Q: The target is a BACON domain-containing protein from Chitinophaga: MKLLRNYSLLALLFSLVFIGCSKDDDPKPSSSSHKVYFKAIASTGSEISVAVYGYDSKTTTASSLTGTTWTSPEIDVPAGTNAALAVVSATGANASSTLKLQVYVDGEMKDEGTSSGQVLSASVSYEF

The starting binder is a nanobody, numbered sequentially along its chain: QVQLQESGGGLVQPGGSLRLSCAASGRTFSTYGMGWFRQAPGKGREFVASISADGDDTDYTDSVKGRFTISRDNAKNTMYLQMNNLKPEDTATYYCARDLLYSVSREEAFYKHWGQGTQVTVSS

Predicted complex (target, then binder):
């Protein structure tokens, strides 16, 4: 039982873990499978706290993160997948603090999302 | 890149109804959740309603529950907001936005792509 303002990114990210049912996307091989990972880099003094990452409706939440960098496990993304995606939350030290979040597909960086300030939230996606 | 375009705003008397539409470009509409936000003059943008990518889950801010209904038609790449029993406090610019995630989200930070907004004015 938490106040609405306490339903921050962390609370919403945790509830998404309960929703992630993975029963319906195996039958669509359009091209090939891919190896995907995500990397977050926050400026000095910031602290990364939570990441949500995955593909289509299948996501994983990594909570209780610390430090200024985070790298996801490499995930196997099946053929026929529409998109890979991630969101990362961090606390910045000041208004100039930054957060970058990158998506790598088959070893190549494909896109980057950024955020700045004391409340940091970056997102990235890649459509196959 | 996705483009979002709202329509259906206008001037309406208290107690009236409007239906907003949000047309989305691109091939991946059904991969993403969608949401409606609003911003009244002099105020921050606030969450109104969200819907999961498959349409099976919805969420609403308390002040609109029972009056507003969010829906989507994935075959038409369109999301809707049916607004009934409108009140002067509903006066705002309404924005559609595409969630990065499949599921419902209240937090603005999950919405990477936004429309330009449509004005709803409720006045007698």
């Amino acid at each position: 039982m938490k106040l609405l303002r306490n339903y921050s990114l962390l609370a919403l990210l945790f509830s998404l873990v309960f929703i992630g049912c993975s029963k319906d996307d195996d039958p669509k091989p359009s091209s090939s499978s891919h190896k995907v990972y995500f990397k977050a880099i926050a400026s000095t003094g910031s602290e990364i706290s939570v990441a949500v990452y995955g593909y289509d409706s299948k996501t994983t939440t990594a909570s209780s993160l610390t430090g200024t960098t985070w790298t996801s496990p490499e995930i196997d993304v099946p053929a026929g997948t529409n998109a890979a995606l991630a969101v990362v939350s961090a606390t910045g030290a000041n208004a100039s603090s930054t957060l970058k979040l990158q998506v790598y597909v088959d070893g190549e960086m494909k896109d980057e999302g950024t955020s700045s300030g004391q409340v940091l939230s970056a997102s990235v996606s890649y459509e196959f | 890149q996705v483009q979002l375009q709202e329509s259906g705003g206008g001037l309406v008397q208290p107690g009236g109804s409007l239906r907003l539409s949000c047309a989305a470009s691109g091939r991946t509409f059904s991969t993403y959740g969608m949401g409606w936000f609003r911003q009244a003059p002099g105020k921050g943008r606030e969450f109104v309603a969200s819907i999961s990518a498959d349409g099976d889950d919805t969420d609403y801010t308390d002040s609109v529950k029972g009056r507003f209904t969010i829906s989507r038609d994935n075959a038409k790449n369109t999301m809707y907001l049916q607004m009934n029993n409108l009140k002067p406090e509903d006066t705002a610019t309404y924005y559609c936005a595409r969630d990065l995630l499949y599921s419902v989200s209240r937090e603005e930070a999950f919405y990477k792509h936004w429309g330009q907004g449509t004005q709803v004015t409720v006045s007698s």

How does it sit?

A: In CDR1, Thr28 and Tyr32 hydrogen-bond to target Glu127, while Thr31 lies against target Asp56 and Asn82, hydrogen-bonding to the latter. In CDR3, Arg98 forms a salt bridge with Glu127. Leu100 and Phe110 cover Val87 on a target strand, Leu100 also meets target Ser123, and Tyr102 rests on Ser57 in a target loop. These structures and all the binding effects are computed estimates, and only experiments could confirm them. This design is the first baseline.

Q: What happens when the binder takes p.Thr28Trp and p.Leu100Phe?

A: The pair is predicted to be harmful. No reliable pose emerges. Bulky rings may fit poorly where Thr28 met target Glu127 and Leu100 met target Val87 and Ser123, but neither mutation is isolated.

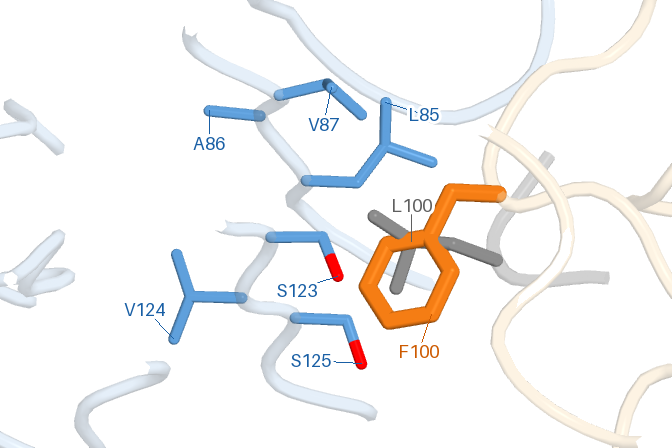
Binder p.Leu100Phe near target Val87 and Ser123, with the old side chain gray, the new one orange and target residues blue. Throughout, dashed lines are the polar contacts of just the one model drawn; the text goes by what most predictions agree on, which may be fewer bonds.

Q: And p.Phe110Gly?

A: It comes out far behind in the prediction. Glycine has no side chain to replace the ring on target Val87, and the binder's placement becomes uncertain. That hydrophobic contact probably anchors CDR3.

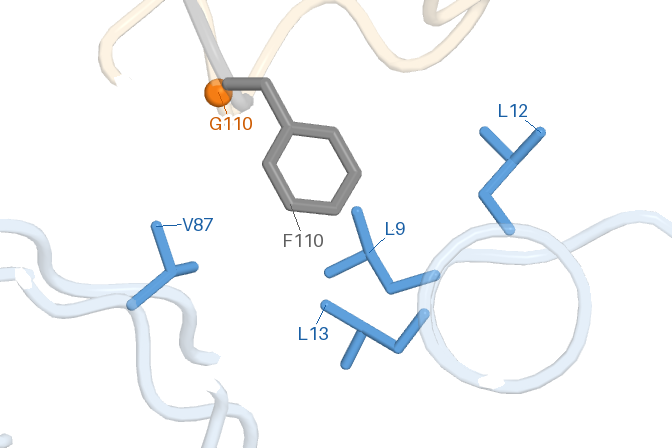
Binder p.Phe110Gly, overlaid on the baseline pose, near target Leu9 and Val87.

Q: What about p.Ala109Val in CDR3?

A: It is predicted to be harmless, with no real gain. Valine packs against target Ser121, which alanine only grazed, but the pose shifts and binder Thr31 loses its packing on target Asn82. The effects may cancel, and the baseline stays.

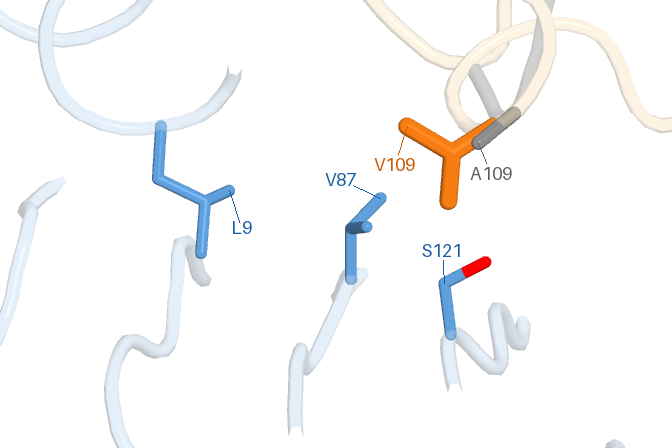
Binder p.Ala109Val beside target Val87 and Ser121.

Q: How do p.Thr31Lys and p.Asp57Phe fare?

A: Together they are predicted to be very harmful, leaving no dependable pose. A long, charged lysine may not reproduce threonine's close hydrogen bond to target Asn82. Binder Asp57, in CDR2, had no stable contact, though its replacement could also contribute.

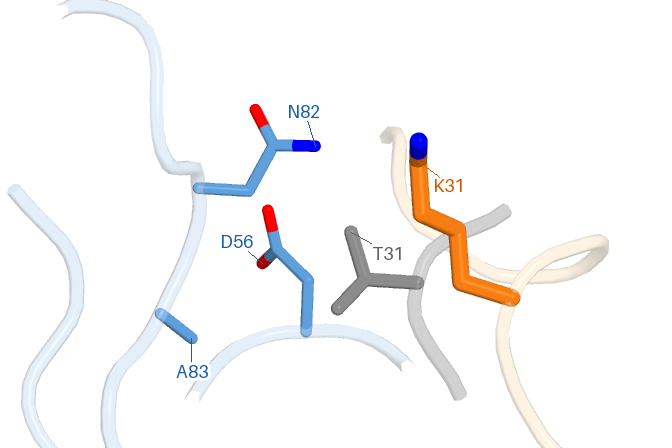
Binder p.Thr31Lys near target Asp56 and Asn82.

Q: What does p.Tyr102Pro do?

A: This design falls far behind in the prediction. Tyrosine lay against target Ser57, and with proline the model cannot place the binder convincingly. Proline restricts the backbone, which this version of CDR3 may not accommodate.

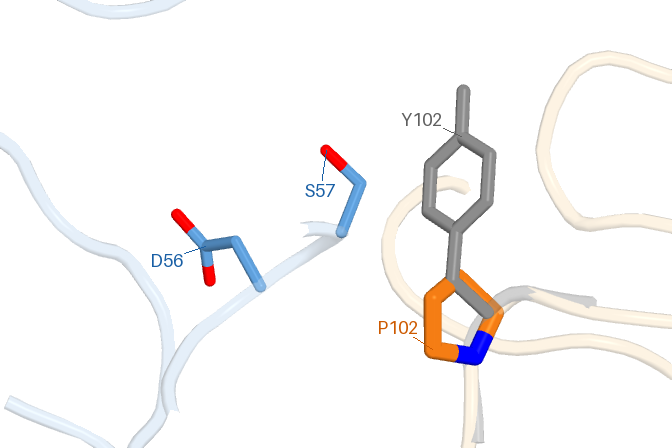
Binder p.Tyr102Pro, overlaid on the baseline pose, near target Asp56 and Ser57.

Q: And p.Ser103Thr, p.Val104Thr and p.Phe110Tyr together?

A: They come out about level in the prediction. The pose moves, but tyrosine covers target Val87 as phenylalanine did. Binder positions 103 and 104 make no lasting contact before or after.

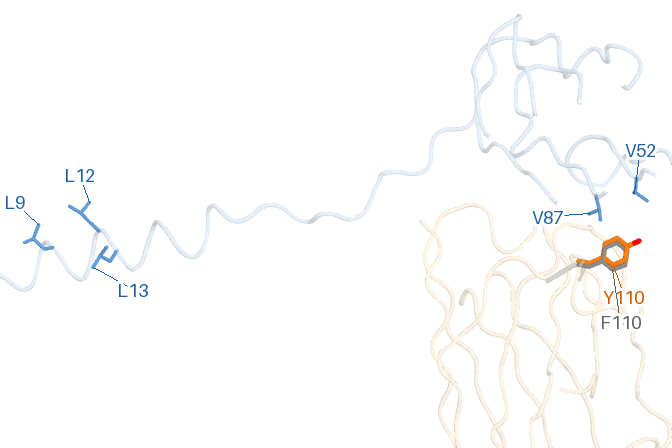
Binder p.Phe110Tyr near target Leu9, Val52 and Val87.

Q: What about just p.Ser103Thr and p.Val104Thr?

A: These are predicted to be neutral. The pose shifts, yet neither threonine engages the target. The similar result with Tyr110 suggests its hydroxyl matters little. Neither design replaces the baseline.

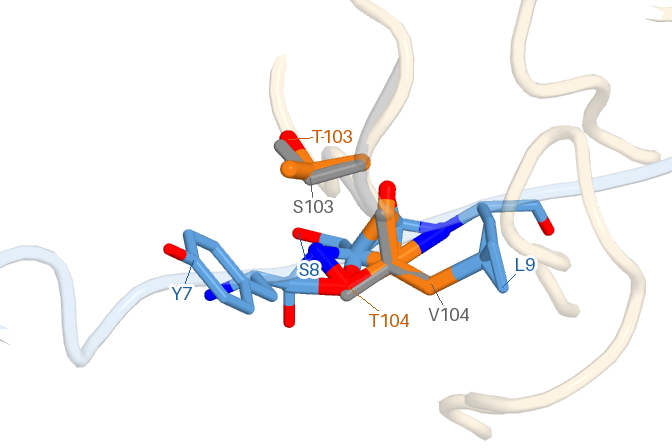
Binder p.Ser103Thr and p.Val104Thr near target Tyr7, Ser8 and Leu9.

Q: How does p.Thr28Ala fare?

A: The prediction puts it about even, so it is not kept. Alanine gives up the hydrogen bond to target Glu127 and meets target Asn82 in a shifted pose. Binder Thr31 loses packing on Asn82, but binder Arg27 gains hydrogen bonds to it, and the Ala109 backbone gains one to target Ser123. Threonine's bond appears replaceable.

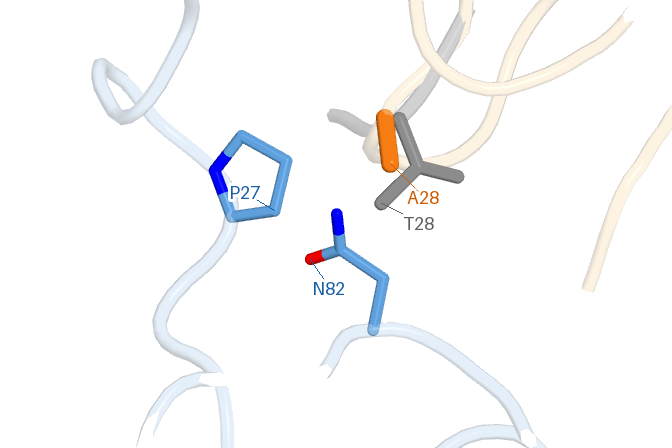
Binder p.Thr28Ala near target Pro27 and Asn82.

Q: And p.Leu101Met with p.Glu107Asp?

A: They are predicted to be harmless but no better, and the baseline stands. Leucine only brushed target Val52 and Leu85. With the pose shifted, flexible methionine packs against both and target Thr59, while binder position 107 stays unengaged. More contact need not mean better predicted binding.

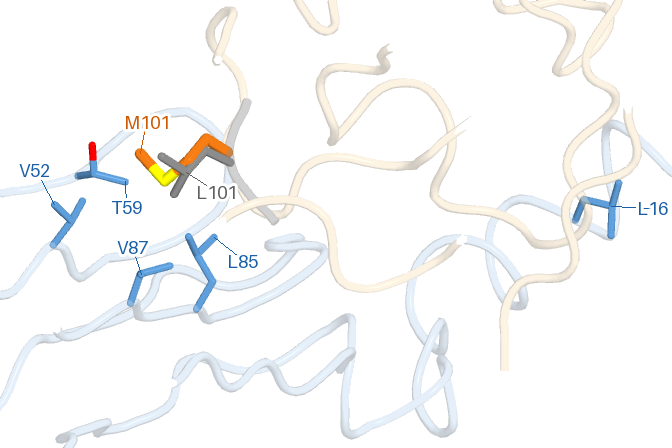
Binder p.Leu101Met among target Val52, Thr59 and Leu85.

Q: What follows from p.Tyr32Leu, p.Leu100Ser and p.Ser103Lys?

A: The trio lands far behind in the prediction, without a trustworthy pose. Leucine cannot make Tyr32's hydrogen bond to target Glu127, and serine offers little to cover target Val87. Lysine adds charge at a previously unengaged position. Their shares cannot be separated.

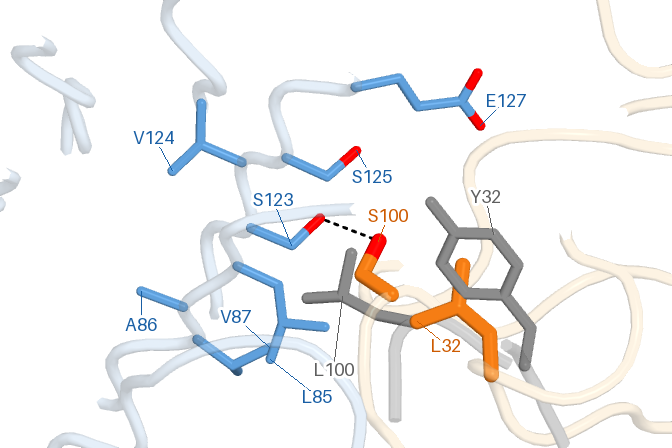
Binder p.Leu100Ser and p.Tyr32Leu near target Val87, Ser123 and Glu127.

Q: What about p.Tyr32Phe with p.Ala109Val?

A: This pair is predicted to be helpful and becomes the baseline. The pose shifts, and binder positions 28 and 32 lose their hydrogen bonds to target Glu127, with Phe32 settling on target Ala83. Val109 goes from alanine's light touch to packing against target Val87, Ser121, Ala122 and Ser123. Its backbone hydrogen-bonds to Ser123, and binder Lys112 bonds to that serine's backbone. Valine alone made no difference, so the gain seems to need Phe32, alone or in combination.

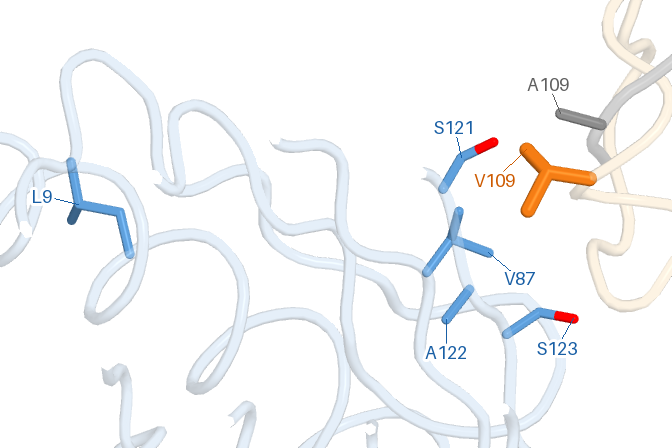
Binder p.Ala109Val beside target Val87, Ser121, Ala122 and Ser123.

Q: And p.Thr31Val, p.Leu101Glu and p.Phe110Asp on that baseline?

A: They are predicted to be severely harmful, and no clear pose remains. Valine lacks a hydroxyl to bond with target Asn82, while two acids replace hydrophobic side chains on target Leu85 and Val87. Burying charge there is probably costly, though no single cause is established.

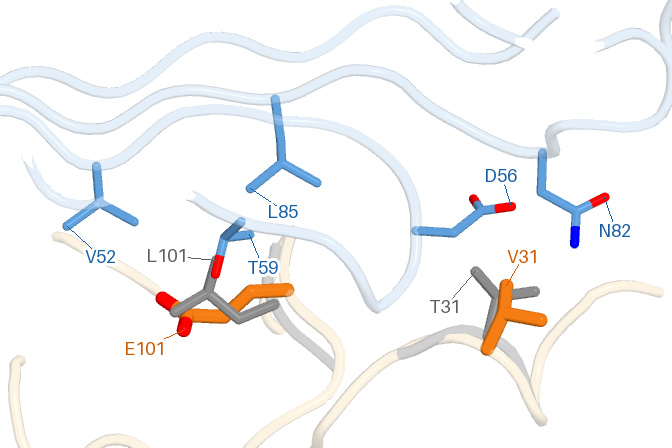
Binder p.Leu101Glu and p.Thr31Val, overlaid on the baseline pose, near target Asn82 and Leu85.

Q: How does p.Tyr102Pro behave in this background?

A: It comes out behind in the prediction. This time a pose holds, with proline on target Ser57 as tyrosine was. Binder Lys112 trades its packing and hydrogen bond at target Ser123 for a salt bridge with target Asp111, possibly a poor exchange.

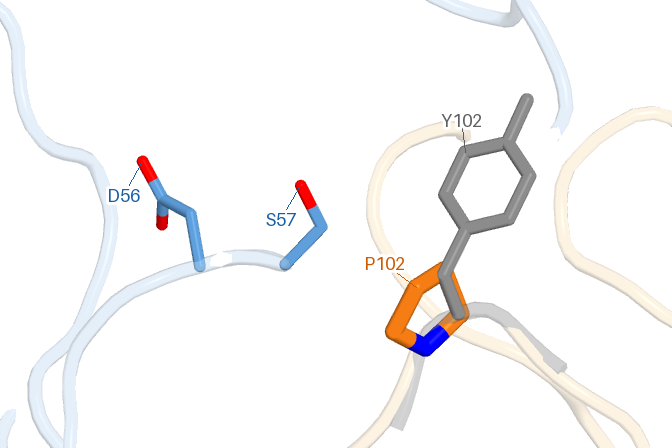
Binder p.Tyr102Pro beside target Asp56 and Ser57.

Q: What about p.Thr31Asn, p.Tyr102Pro and p.Phe110Trp?

A: The combination comes out ahead in the prediction, and all three enter the baseline. Asn31 keeps threonine's hydrogen bond and packing with target Asn82, though not the Asp56 contact, and Pro102 stays on target Ser57. Tryptophan's larger ring extends from target Val87 to Val52 and Leu85. As the pose shifts, binder Phe32 reaches target Glu127 and Lys112 leaves target Ser123. Proline alone hurt, so its partners presumably compensate, perhaps through that broader hydrophobic cover.

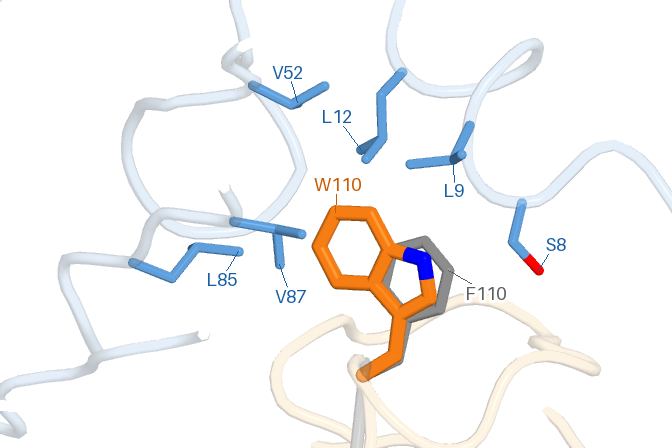
Binder p.Phe110Trp among target Val52, Leu85 and Val87.

Q: And p.Ser105Asn with p.Glu107Lys?

A: These are predicted to be harmful. Neither binder position had a stable contact. After a shift in pose, Lys107 touches target Leu12 and Asn105 remains free. The contacts do not explain the setback.

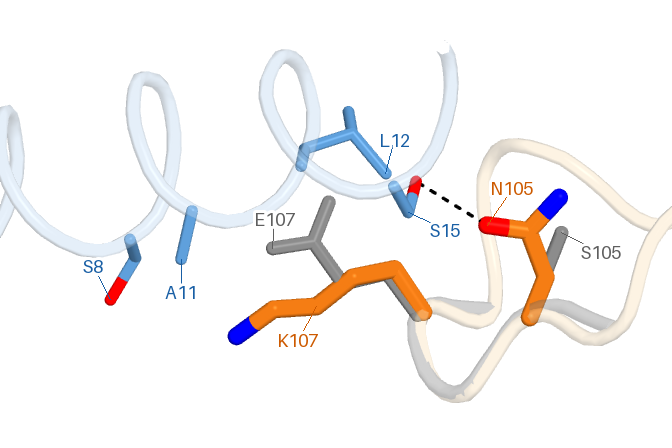
Binder p.Glu107Lys and p.Ser105Asn near target Ser8 and Leu12.

Q: What do p.Leu100Asp and p.Arg106Tyr do?

A: The design trails far behind in the prediction, with no convincing placement. Aspartate puts a charge where leucine packed on target Leu85, a likely mismatch. Arg106 only skimmed target Arg5 and Asn6, but its replacement cannot be ruled out as a cause.

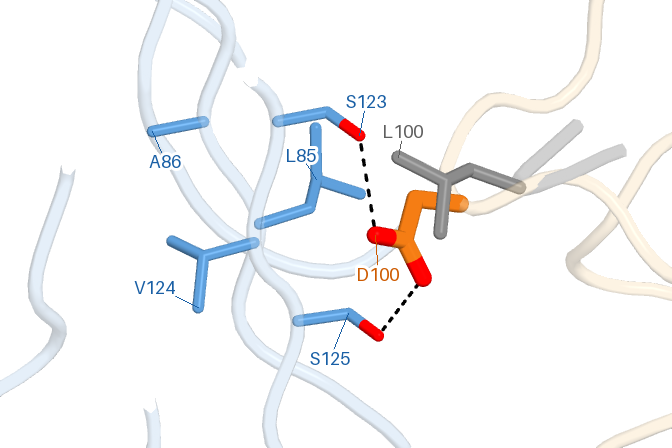
Binder p.Leu100Asp near target Leu85 and Ser125.

Q: How about p.Leu101Met with p.Val109Gly?

A: They are predicted to be very harmful, and the pose becomes unreliable. Methionine replaces a leucine lying on target Leu85. Glycine removes valine's packing on target Val87, Ser121 and Ala122, and may loosen the backbone that bonded to target Ser123. Methionine was tolerated in an earlier background, making glycine the likelier cause.

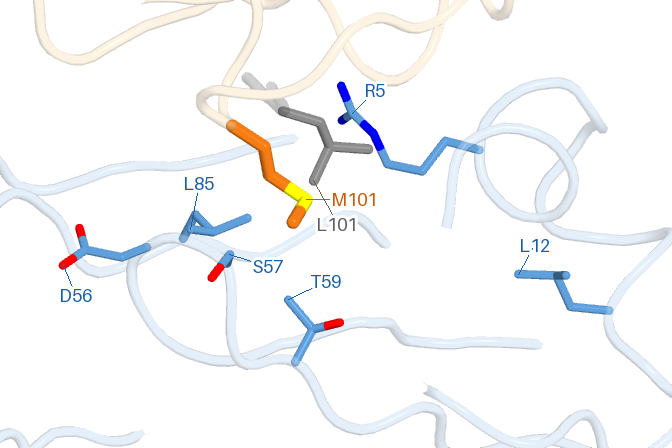
Binder p.Leu101Met near target Thr59 and Leu85.

Q: And p.Leu101Gly?

A: It comes out far ahead in the prediction and becomes the baseline. Glycine scarcely reaches target Leu85, where leucine packed, while binder Lys112 gains a hydrogen bond to target Ser125. That alone hardly explains so large a gain. Glycine may relieve crowding or let the backbone turn more easily beside binder Pro102.

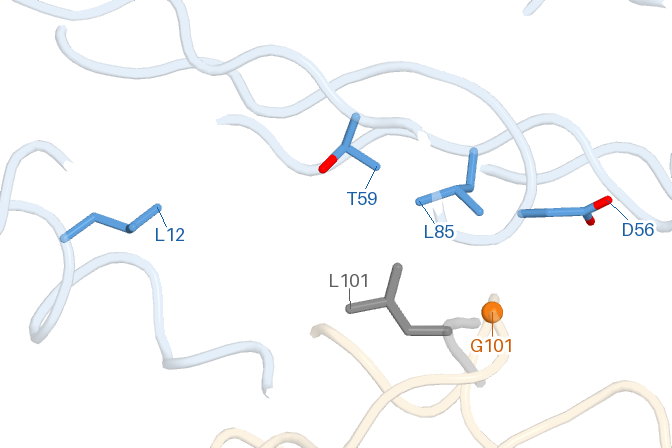
Binder p.Leu101Gly near target Asp56, Thr59 and Leu85.

Q: Which design is best overall?

A: The one carrying p.Thr31Asn, p.Tyr32Phe, p.Leu101Gly, p.Tyr102Pro, p.Ala109Val and p.Phe110Trp. It is far ahead of the start in the prediction, with a confidently modelled interface: QVQLQESGGGLVQPGGSLRLSCAASGRTFSNFGMGWFRQAPGKGREFVASISADGDDTDYTDSVKGRFTISRDNAKNTMYLQMNNLKPEDTATYYCARDLGPSVSREEVWYKHWGQGTQVTVSS

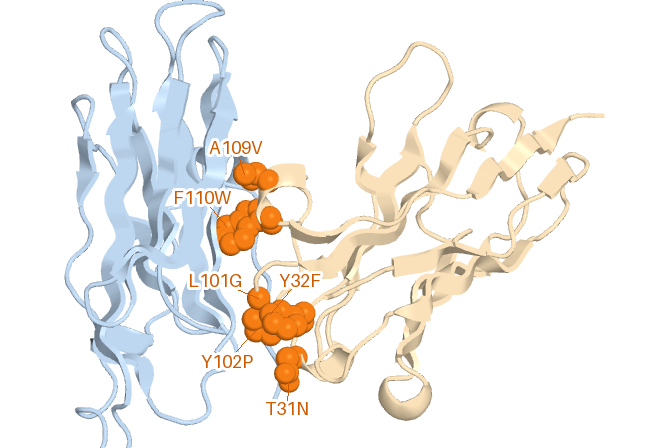
The final complex, with the target pale blue, the binder pale orange and side chains that differ from the start as orange spheres.

Q: What does this target want from a binder?

A: The predictions favor hydrophobic cover of its strands. That means a large aromatic at binder position 110 over target Val52 and Val87, valine at 109 against target Val87 and Ser121 to Ser123, and leucine at 100 on target Leu85 and Ser125. In CDR1, they favor phenylalanine at 32 against target Ala83 and Glu127, and a small polar side chain at 31 bonding to target Asn82.

Charged contacts surround this patch in the final model. Binder Arg98 pairs with target Glu127, binder Asp57 with target Lys2, and binder Lys112 with target Asp111 while also hydrogen-bonding to target Ser125.

In the final background, glycine is favored over leucine at 101, whereas proline at 102 succeeds only alongside other mutations. The predictions argue against glycine at 110 and, less directly because those mutations came in groups, against glycine at 109, acids on the hydrophobic patch, and serine or phenylalanine at 100.